Nanobody substitutions against a TNase-like domain-containing protein

The nanobody covers a surface of its target, a TNase-like domain-containing protein, that is built mostly from loops, with a few residues from strands. Arginines and lysines lie among acidic residues and exposed aromatic rings, so the binder meets both charges as well as nonpolar patches.

Target sequence: MVVPASNKLIDYAITGAVEPRTEPIEGRFVTCVGAQRINCVVDGDTFWYRAVKYRISDINTPEIGRPACERERALGLEAQVALLDALNGGDLVMERRERRDTDRYGRKLRVVLHDGRSVGDDMIARGIAHRWEGHKQNWCG

Starting nanobody sequence: QLQLVESGGGLVQAGGSMRLSCAASRNVFIDYWGWHRQAPGKQRELVAKIVFGRTDYADSVKGRFTISRDNTKNTVYLQMNSLKVEDTAVYYCAAHLDNSDDDYWGQGTQVTVSS

The two are predicted to dock like this:
């Protein structure tokens, strides 16, 4: 009996897609410049890893691009540096905590953990991020 | 401040074609462009978007409309073919910048399709 040529669609259906809930973050990060986006930090809640854009889903950080005041601009730059330092510090994983994988801008939604602790929680304690509650909070007093 | 300026709208007969353009006023990295439209008495709806080179379309325009971009001009286009009267609306472009929480919006351009 001659077996027909393999059907690639059957292979997908049999194996199924399994995405792990956690993924390590490895490698060296810089601040994003230009159009090349591989491993770089945009701001305190947004980064690129292996050419994929991520949004840290448990926090919001001050605006760098369109700050409402000088204080917001300054805290936003501080948050950017803090995330850059955290990502370069090692021992990080990112974890999906939303049912949806991406937002409407195509950014992957993840919480970043250092040794089981949210990097976002640390940034909130330092006053450079707010808990994300579905809306941006005020930085300008 | 970044501004988005739409152009190319106007009056066209049903079955005709029209191309809209939207240019950003500064040379910045934009990885999300969208075209939205708002017909009289209706909610604004997404028509087409381009995200990291991937395109998406509302069902009502698939096969008739094409979104494209020219990174050297910081411009997004909407090619609209086989236009129907129900395509009549004000068309808005939107962009999301890397370092901003909110979208930037153009002022809109009217498209009117006559039967």
């Amino acid at each position: 009996m001659v077996v027909p040529a393999s059907n690639k669609l059957i292979d997908y259906a049999i194996t199924g897609a399994v995405e792990p809930r956690t993924e390590p973050i490895e490698g060296r990060f810089v601040t994003c410049v230009g159009a090349q986006r591989i491993n770089c930090v945009v701001d305190g809640d947004t980064f690129w890893y292996r050419a994929v854009k991520y949004r840290i889903s448990d926090i919001n950080t001050p605006e760098i691009g369109r700050p409402a005041c000088e204080r917001e601009r300054a805290l936003g730059l501080e948050a950017q540096v803090a995330l850059l330092d955290a990502l370069n510090g090692g021992d990080l994983v990112m974890e999906r905590r939303e049912r949806r994988d991406t937002d409407r801008y195509g950014r992957k939604l993840r919480v970043v953990l250092h040794d089981g602790r949210s990097v976002g929680d640390d940034m909130i304690a330092r006053g450079i991020a707010h808990r994300w509650e579905g809306h941006k909070q005020n930085w300008c007093g | 401040q970044l501004q988005l300026v739409e152009s190319g709208g106007g009056l066209v007969q049903a079955g005709g074609s029209m191309r809209l353009s939207c240019a950003a006023s500064r040379n910045v990295f934009i990885d999300y462009w969208g075209w939205h439209r708002q017909a009289p008495g209706k909610q604004r709806e997404l028509v087409a978007k381009i995200v990291f080179g991937r395109t998406d379309y509302a069902d009502s325009v698939k096969g008739r409309f094409t979104i494209s971009r020219d990174n050297t001009k910081n411009t997004v286009y909407l090619q609209m073919n086989s236009l129907k009267v129900e395509d009549t609306a004000v068309y808005y472009c939107a962009a999301h910048l890397d370092n901003s929480d909110d979208d930037y919006w153009g002022q809109g351009t009217q498209v009117t399709v006559s039967s």

Residues are numbered sequentially along each chain, not by an antibody scheme. All three of the nanobody's binding loops, CDR1, CDR2 and CDR3, touch the target. The structures and outcomes here come from computer prediction rather than measurement, and real binding may differ. Each step makes substitutions in the baseline, the best design so far, and is compared with it.

Step 1. What does H96→W/D101→N in CDR3 do? Prediction: The variant ranks far lower. In the baseline, binder H96 rests against target Y105, and binder D101 sits near the like charges of target D45 and E63. Asparagine should ease that repulsion, while tryptophan may be too bulky for its site. The variant cannot be placed reliably on the target, however, so the cause is uncertain.

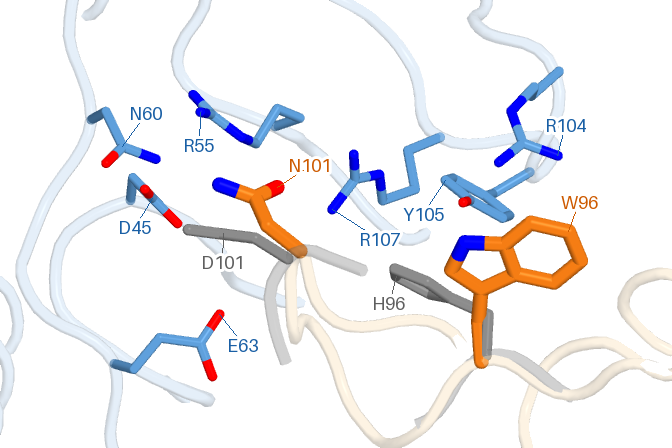
H96→W/D101→N overlaid on the baseline pose near target D45, E63 and Y105, with old side chains gray, new ones orange and target residues blue. Dashes in these pictures mark polar contacts in a single prediction; some don't hold up in repeat predictions, and the text doesn't count them.

Step 2. How does F29→M/D98→G fare? Prediction: The calculation strongly disfavors it. Binder F29 in CDR1 lies against target A35, R37 and W48, while binder D98 in CDR3 forms salt bridges with target R37 and K53. No dependable complex emerges for the variant. Losing the ring, the charge or both could be responsible.

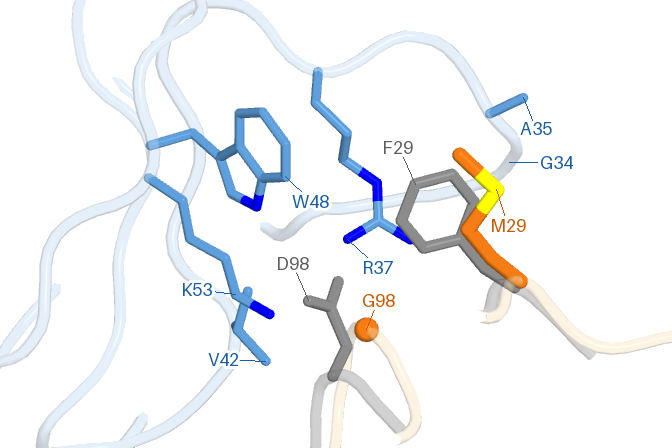
F29→M/D98→G overlaid on the baseline pose, with target A35, R37, W48 and K53.

Step 3. What follows from Y104→D alone, at the end of CDR3? Prediction: The design comes out behind. The binder's tyrosine both hydrogen-bonds to target R66 and lies against it, whereas aspartate forms a salt bridge with it. In this setting, the charge pair apparently does not repay the lost ring contact.

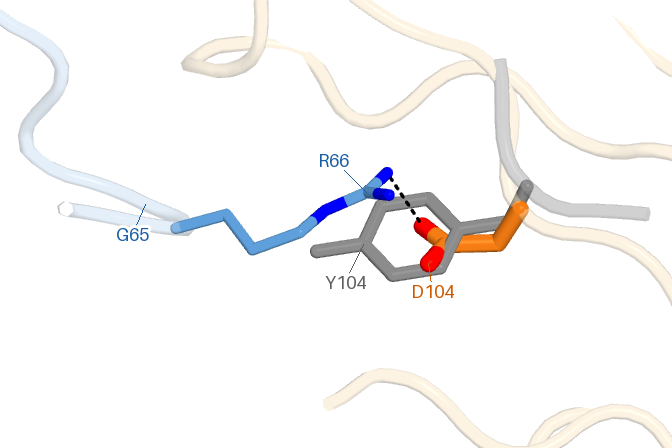
Y104→D beside target G65 and R66.

Step 4. Where does N99→Q/D102→E, which lengthens two CDR3 side chains, rank? Prediction: It is about level with the baseline and is not kept. Binder Q99 retains the backbone hydrogen bond to target G65, leans on target I64 instead of G65, and adds a hydrogen bond to the backbone of target V42. Binder E102 preserves the backbone bond to target R66. The new contacts bring no evident net gain.

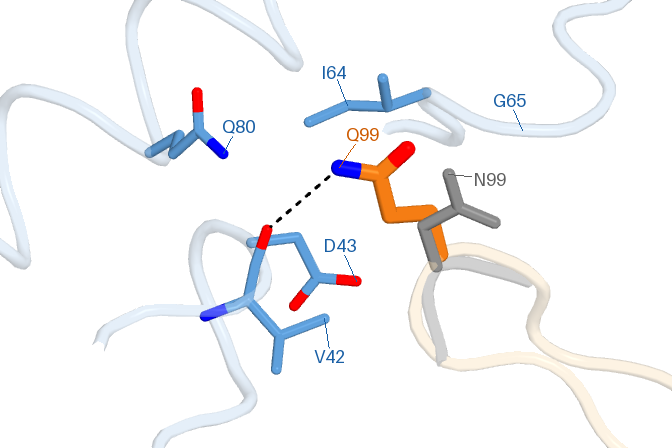
N99→Q with target V42, I64 and G65.

Step 5. What is the effect of H96→I/S100→N in CDR3? Prediction: The variant is predicted to bind much more weakly. In the baseline, binder H96 contacts target Y105 and binder S100 hydrogen-bonds to target R66; the new arrangement is too uncertain to read. Together with step 1, this hints that the histidine matters, though neither step changes it alone.

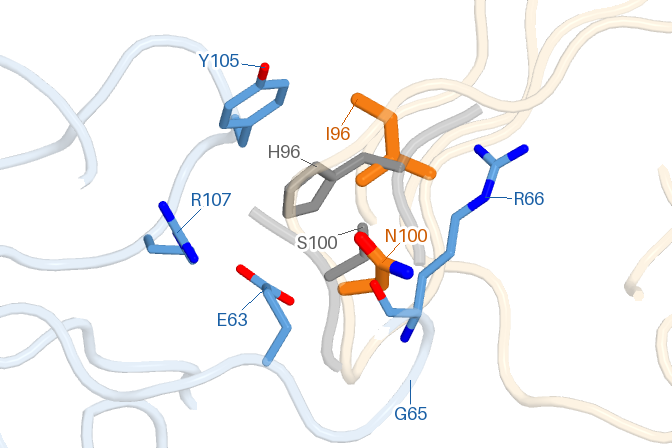
H96→I/S100→N near target E63, R66 and Y105.

Step 6. How does F52→G/N99→Q compare? Prediction: It ranks higher and becomes the baseline. Glycine in CDR2 gives up the ring's contacts with target W48, K53 and G106. Binder Q99 keeps its hold on target G65 and also reaches I64. Elsewhere, binder D31 settles against target W48 and binder D98 hydrogen-bonds to it, while binder S100 loses its bond to target R66. Removing the ring may let other residues approach the tryptophan, but the gain belongs to the pair.

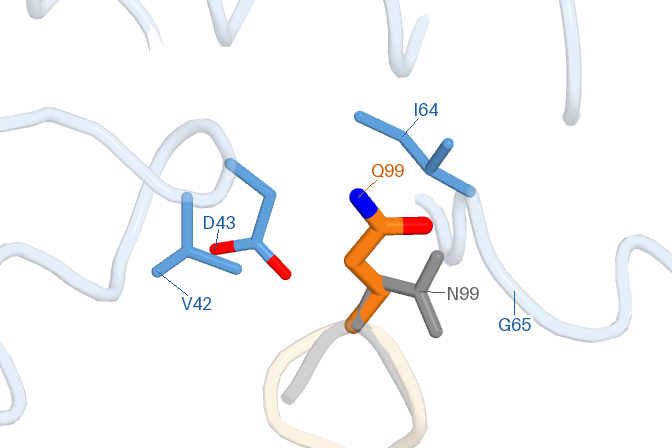
N99→Q among target V42, D43, I64 and G65.

Step 7. What happens with D101→Q in CDR3? Prediction: The design is predicted to bind more tightly, and the substitution is carried forward. The aspartate forms a salt bridge with target K136 but lies close to target D45 and E63. Glutamine still touches K136 and hydrogen-bonds to target N60 and the backbone of T61. A neutral amide probably suits this acidic corner because it offers hydrogen bonds without charge repulsion.

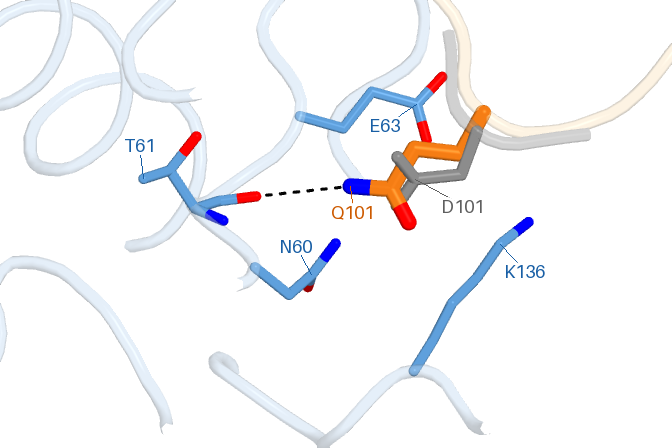
D101→Q with target N60, T61, E63 and K136.

Step 8. What comes of Q101→D/D103→A in CDR3? Prediction: The pair comes out far behind. Binder D101 again puts a negative charge beside target E63. Binder A103 still touches target Y105 but lacks the aspartate's salt bridge to target R104 and its hydrogen bonds to target Y105 and R66. Undoing step 7 likely explains part of the drop, and these lost polar contacts may explain the rest.

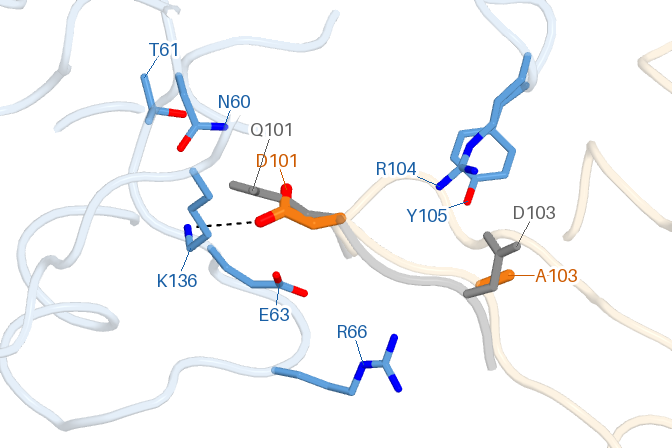
Q101→D/D103→A with target E63, R66, R104, Y105 and K136.

Step 9. How does the calculation treat Y32→L in CDR1? Prediction: It is heavily disfavored. Binder Y32 lies against target Y105, and with leucine the nanobody has no well-defined placement. This lone substitution suggests that a branched aliphatic side chain is a poor stand-in for tyrosine against the target's ring.

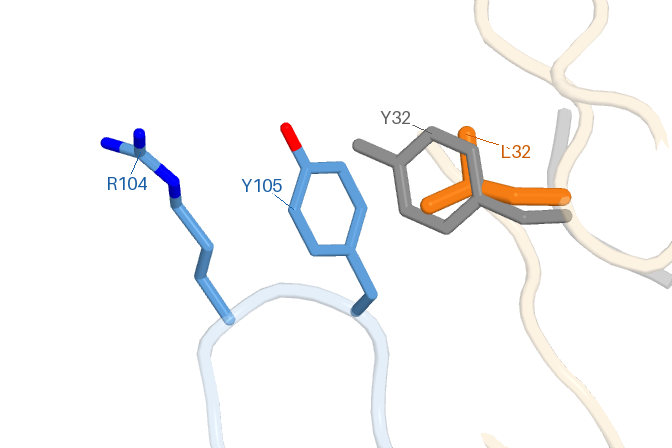
Y32→L beside target R104 and Y105.

Step 10. What results from the charge changes in K49→E/D98→S? Prediction: Much weaker binding is expected. Binder K49 in CDR2 donates a hydrogen bond to the backbone of target R104, which glutamate cannot do. Serine likewise cannot replace the salt bridges from binder D98 to target R37 and K53. Either loss could matter, but the modelled complex is too doubtful to show which.

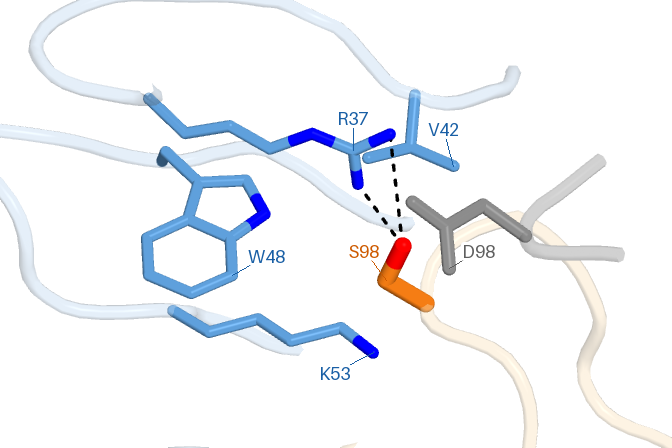
D98→S with target R37, V42, W48 and K53.

Step 11. Where does F29→L/D102→H stand? Prediction: It ranks far below the baseline. Binder F29 covers target A35, R37 and W48, and binder D102 makes a backbone hydrogen bond to target R66. The new contacts cannot be assigned with confidence. Leucine may fit the patch less well than a flat ring, and losing an acid near an arginine may also cost something.

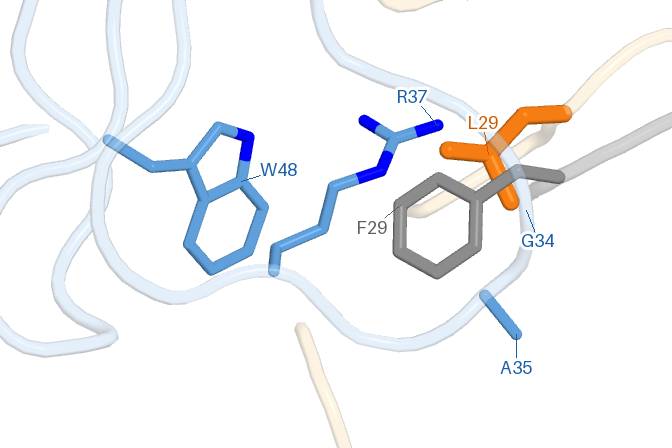
F29→L near target A35, R37 and W48.

Step 12. What does Y32→F/S100→Q change? Prediction: The variant falls far behind. Binder F32 still meets target Y105, and binder Q100 lies against target G65 and R66, which serine only grazes. Although some contacts appear elsewhere, binder F29 and D98 both lose touch with target W48. That loss or the missing tyrosine hydroxyl may contribute, but the contacts do not clearly explain so large a drop.

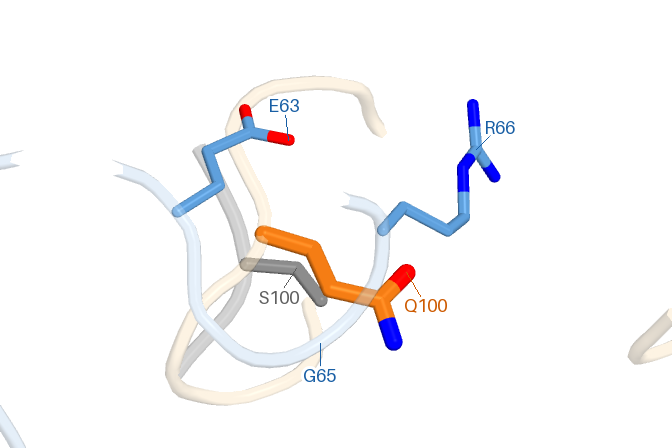
S100→Q with target E63, G65 and R66.

Step 13. How does D98→E/Y104→D in CDR3 fare? Prediction: The calculation favors it, and it becomes the baseline. Binder E98 keeps the salt bridges to target R37 and K53 and the hydrogen bond to W48, and now lies along K53. Binder D104 pairs with target R66. Binder Y32 gains a hydrogen bond to target R104 and binder Q99 engages target V42, while the losses include binder D31's salt bridge to target K53. Since Y104→D alone ranks lower in step 3, glutamate's longer reach is a plausible source of the gain, though the baselines differ.

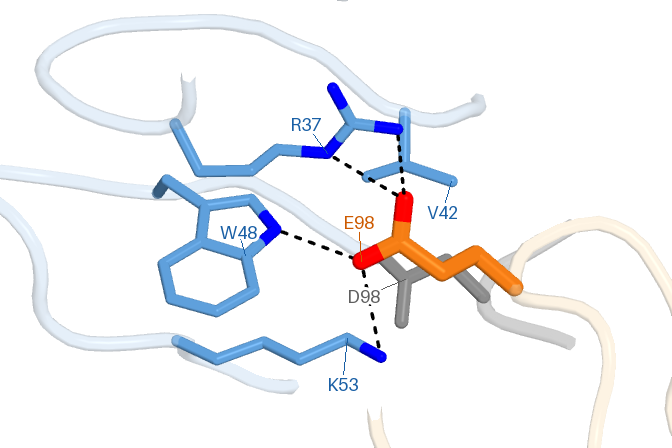
D98→E with target R37, V42, W48 and K53.

Step 14. What is the result of F29→I/E98→D? Prediction: The design is predicted to bind far more weakly. Binder I29 touches target A35 but no longer R37 or W48. Binder D98 retains both salt bridges but loses the hydrogen bond to target W48, and binder K49 releases the backbone of target R104. Both substitutions seem to loosen the fit around the tryptophan.

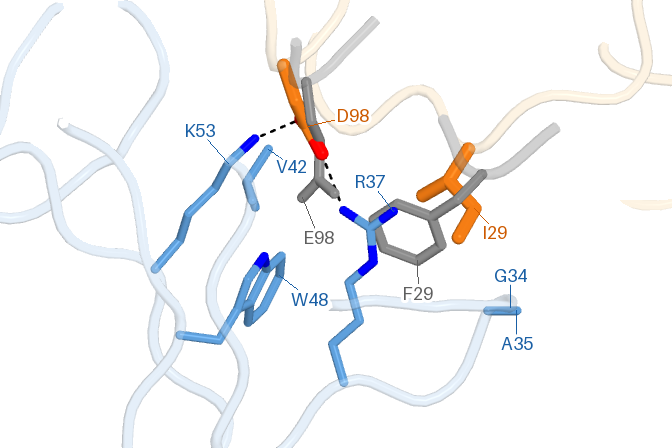
F29→I/E98→D among target A35, R37, W48 and K53.

Step 15. How do the nonpolar side chains of D31→M/S100→L affect the ranking? Prediction: The variant ranks much lower. In the baseline, binder D31 in CDR1 rests on target W48, while binder S100 only skims target E63, G65 and R66. Larger, greasy side chains may suit these charged surroundings poorly, but there is no trustworthy structure to check this against.

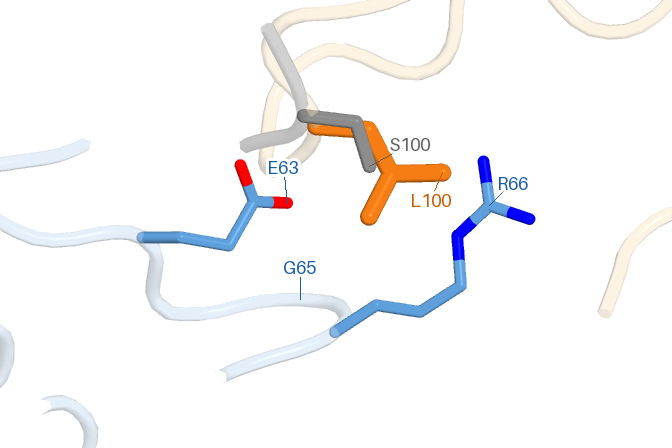
S100→L near target E63, G65 and R66.

Step 16. What happens when F29→A/D103→G shortens two side chains? Prediction: The pair is strongly disfavored. Alanine removes the ring that meets target A35, R37 and W48, and glycine removes the carboxylate that engages target R104 and Y105. The variant's position on the target is unresolved, consistent with losing support at two sites, though their shares cannot be separated.

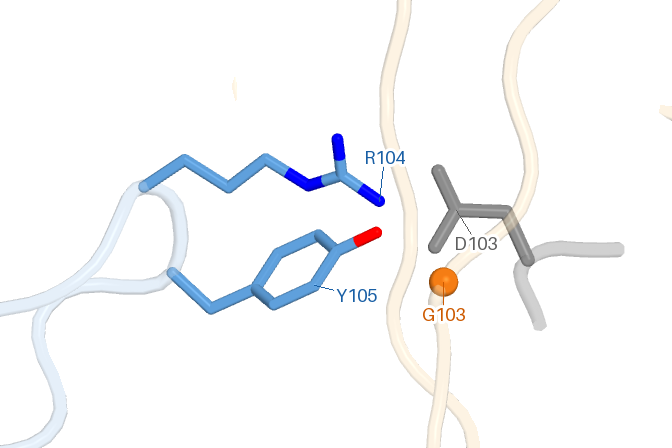
D103→G beside target R104 and Y105.

Step 17. How does F29→V/S100→D compare? Prediction: It comes out far behind the baseline. Binder V29 merely brushes target G34 and R37, giving up the ring's packing. Binder D100 gains a salt bridge to target R66 but also approaches the like charge of target E63. Hydrogen bonds from binder K49 and Q99 to the backbone of target R104 and G65, respectively, disappear. These costs appear to outweigh the new charge pairing.

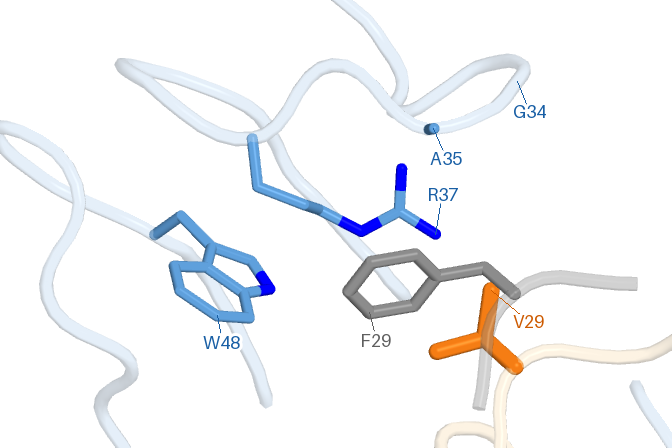
F29→V with target G34, A35, R37 and W48.

The best design overall comes from step 13 and carries F52→G/D98→E/N99→Q/D101→Q/Y104→D. It ranks far higher than the starting nanobody, and its interface is predicted with confidence.

Final nanobody sequence: QLQLVESGGGLVQAGGSMRLSCAASRNVFIDYWGWHRQAPGKQRELVAKIVGGRTDYADSVKGRFTISRDNTKNTVYLQMNSLKVEDTAVYYCAAHLEQSQDDDWGQGTQVTVSS

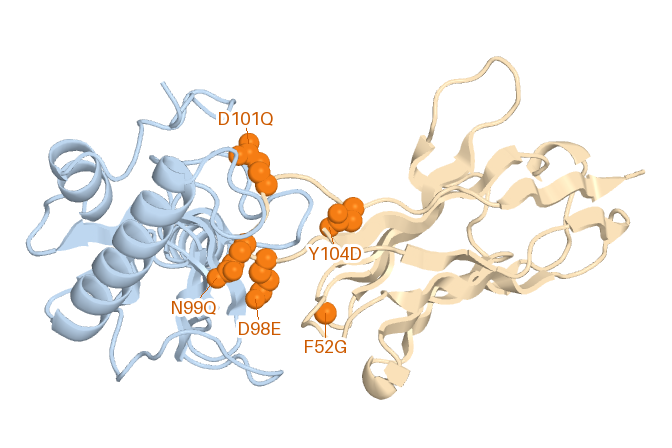
The whole final complex, with the target pale blue, the binder pale orange and side chains that differ from the start as orange spheres.

The predictions favor a binder that meets the target's basic residues with well-placed CDR3 acids. Binder E98 bridges target R37 and K53, and binder D103 pairs with target R104. Binder D104 pairs with target R66, although it is favored only in the step that also brings E98. Near the target's acidic D45 and E63, neutral glutamine is preferred to aspartate at binder position 101, the only gain traced to a single substitution. Glutamine at binder position 99, reaching target V42, I64 and G65, is favored together with glycine at binder position 52.

The predictions also favor keeping rings at the target's aromatic patches: binder F29 against target A35, R37 and W48, and binder Y32 and H96 against target Y105. Nearby, binder K49 supplies a hydrogen bond to the target backbone. Of these positions only Y32 is tested alone, so the case for the others rests on paired substitutions. On that evidence, the changes to avoid are trading these rings for aliphatic side chains, stripping the acids from binder positions 98 and 103, returning a negative charge to position 101, and enlarging the binder's small S100.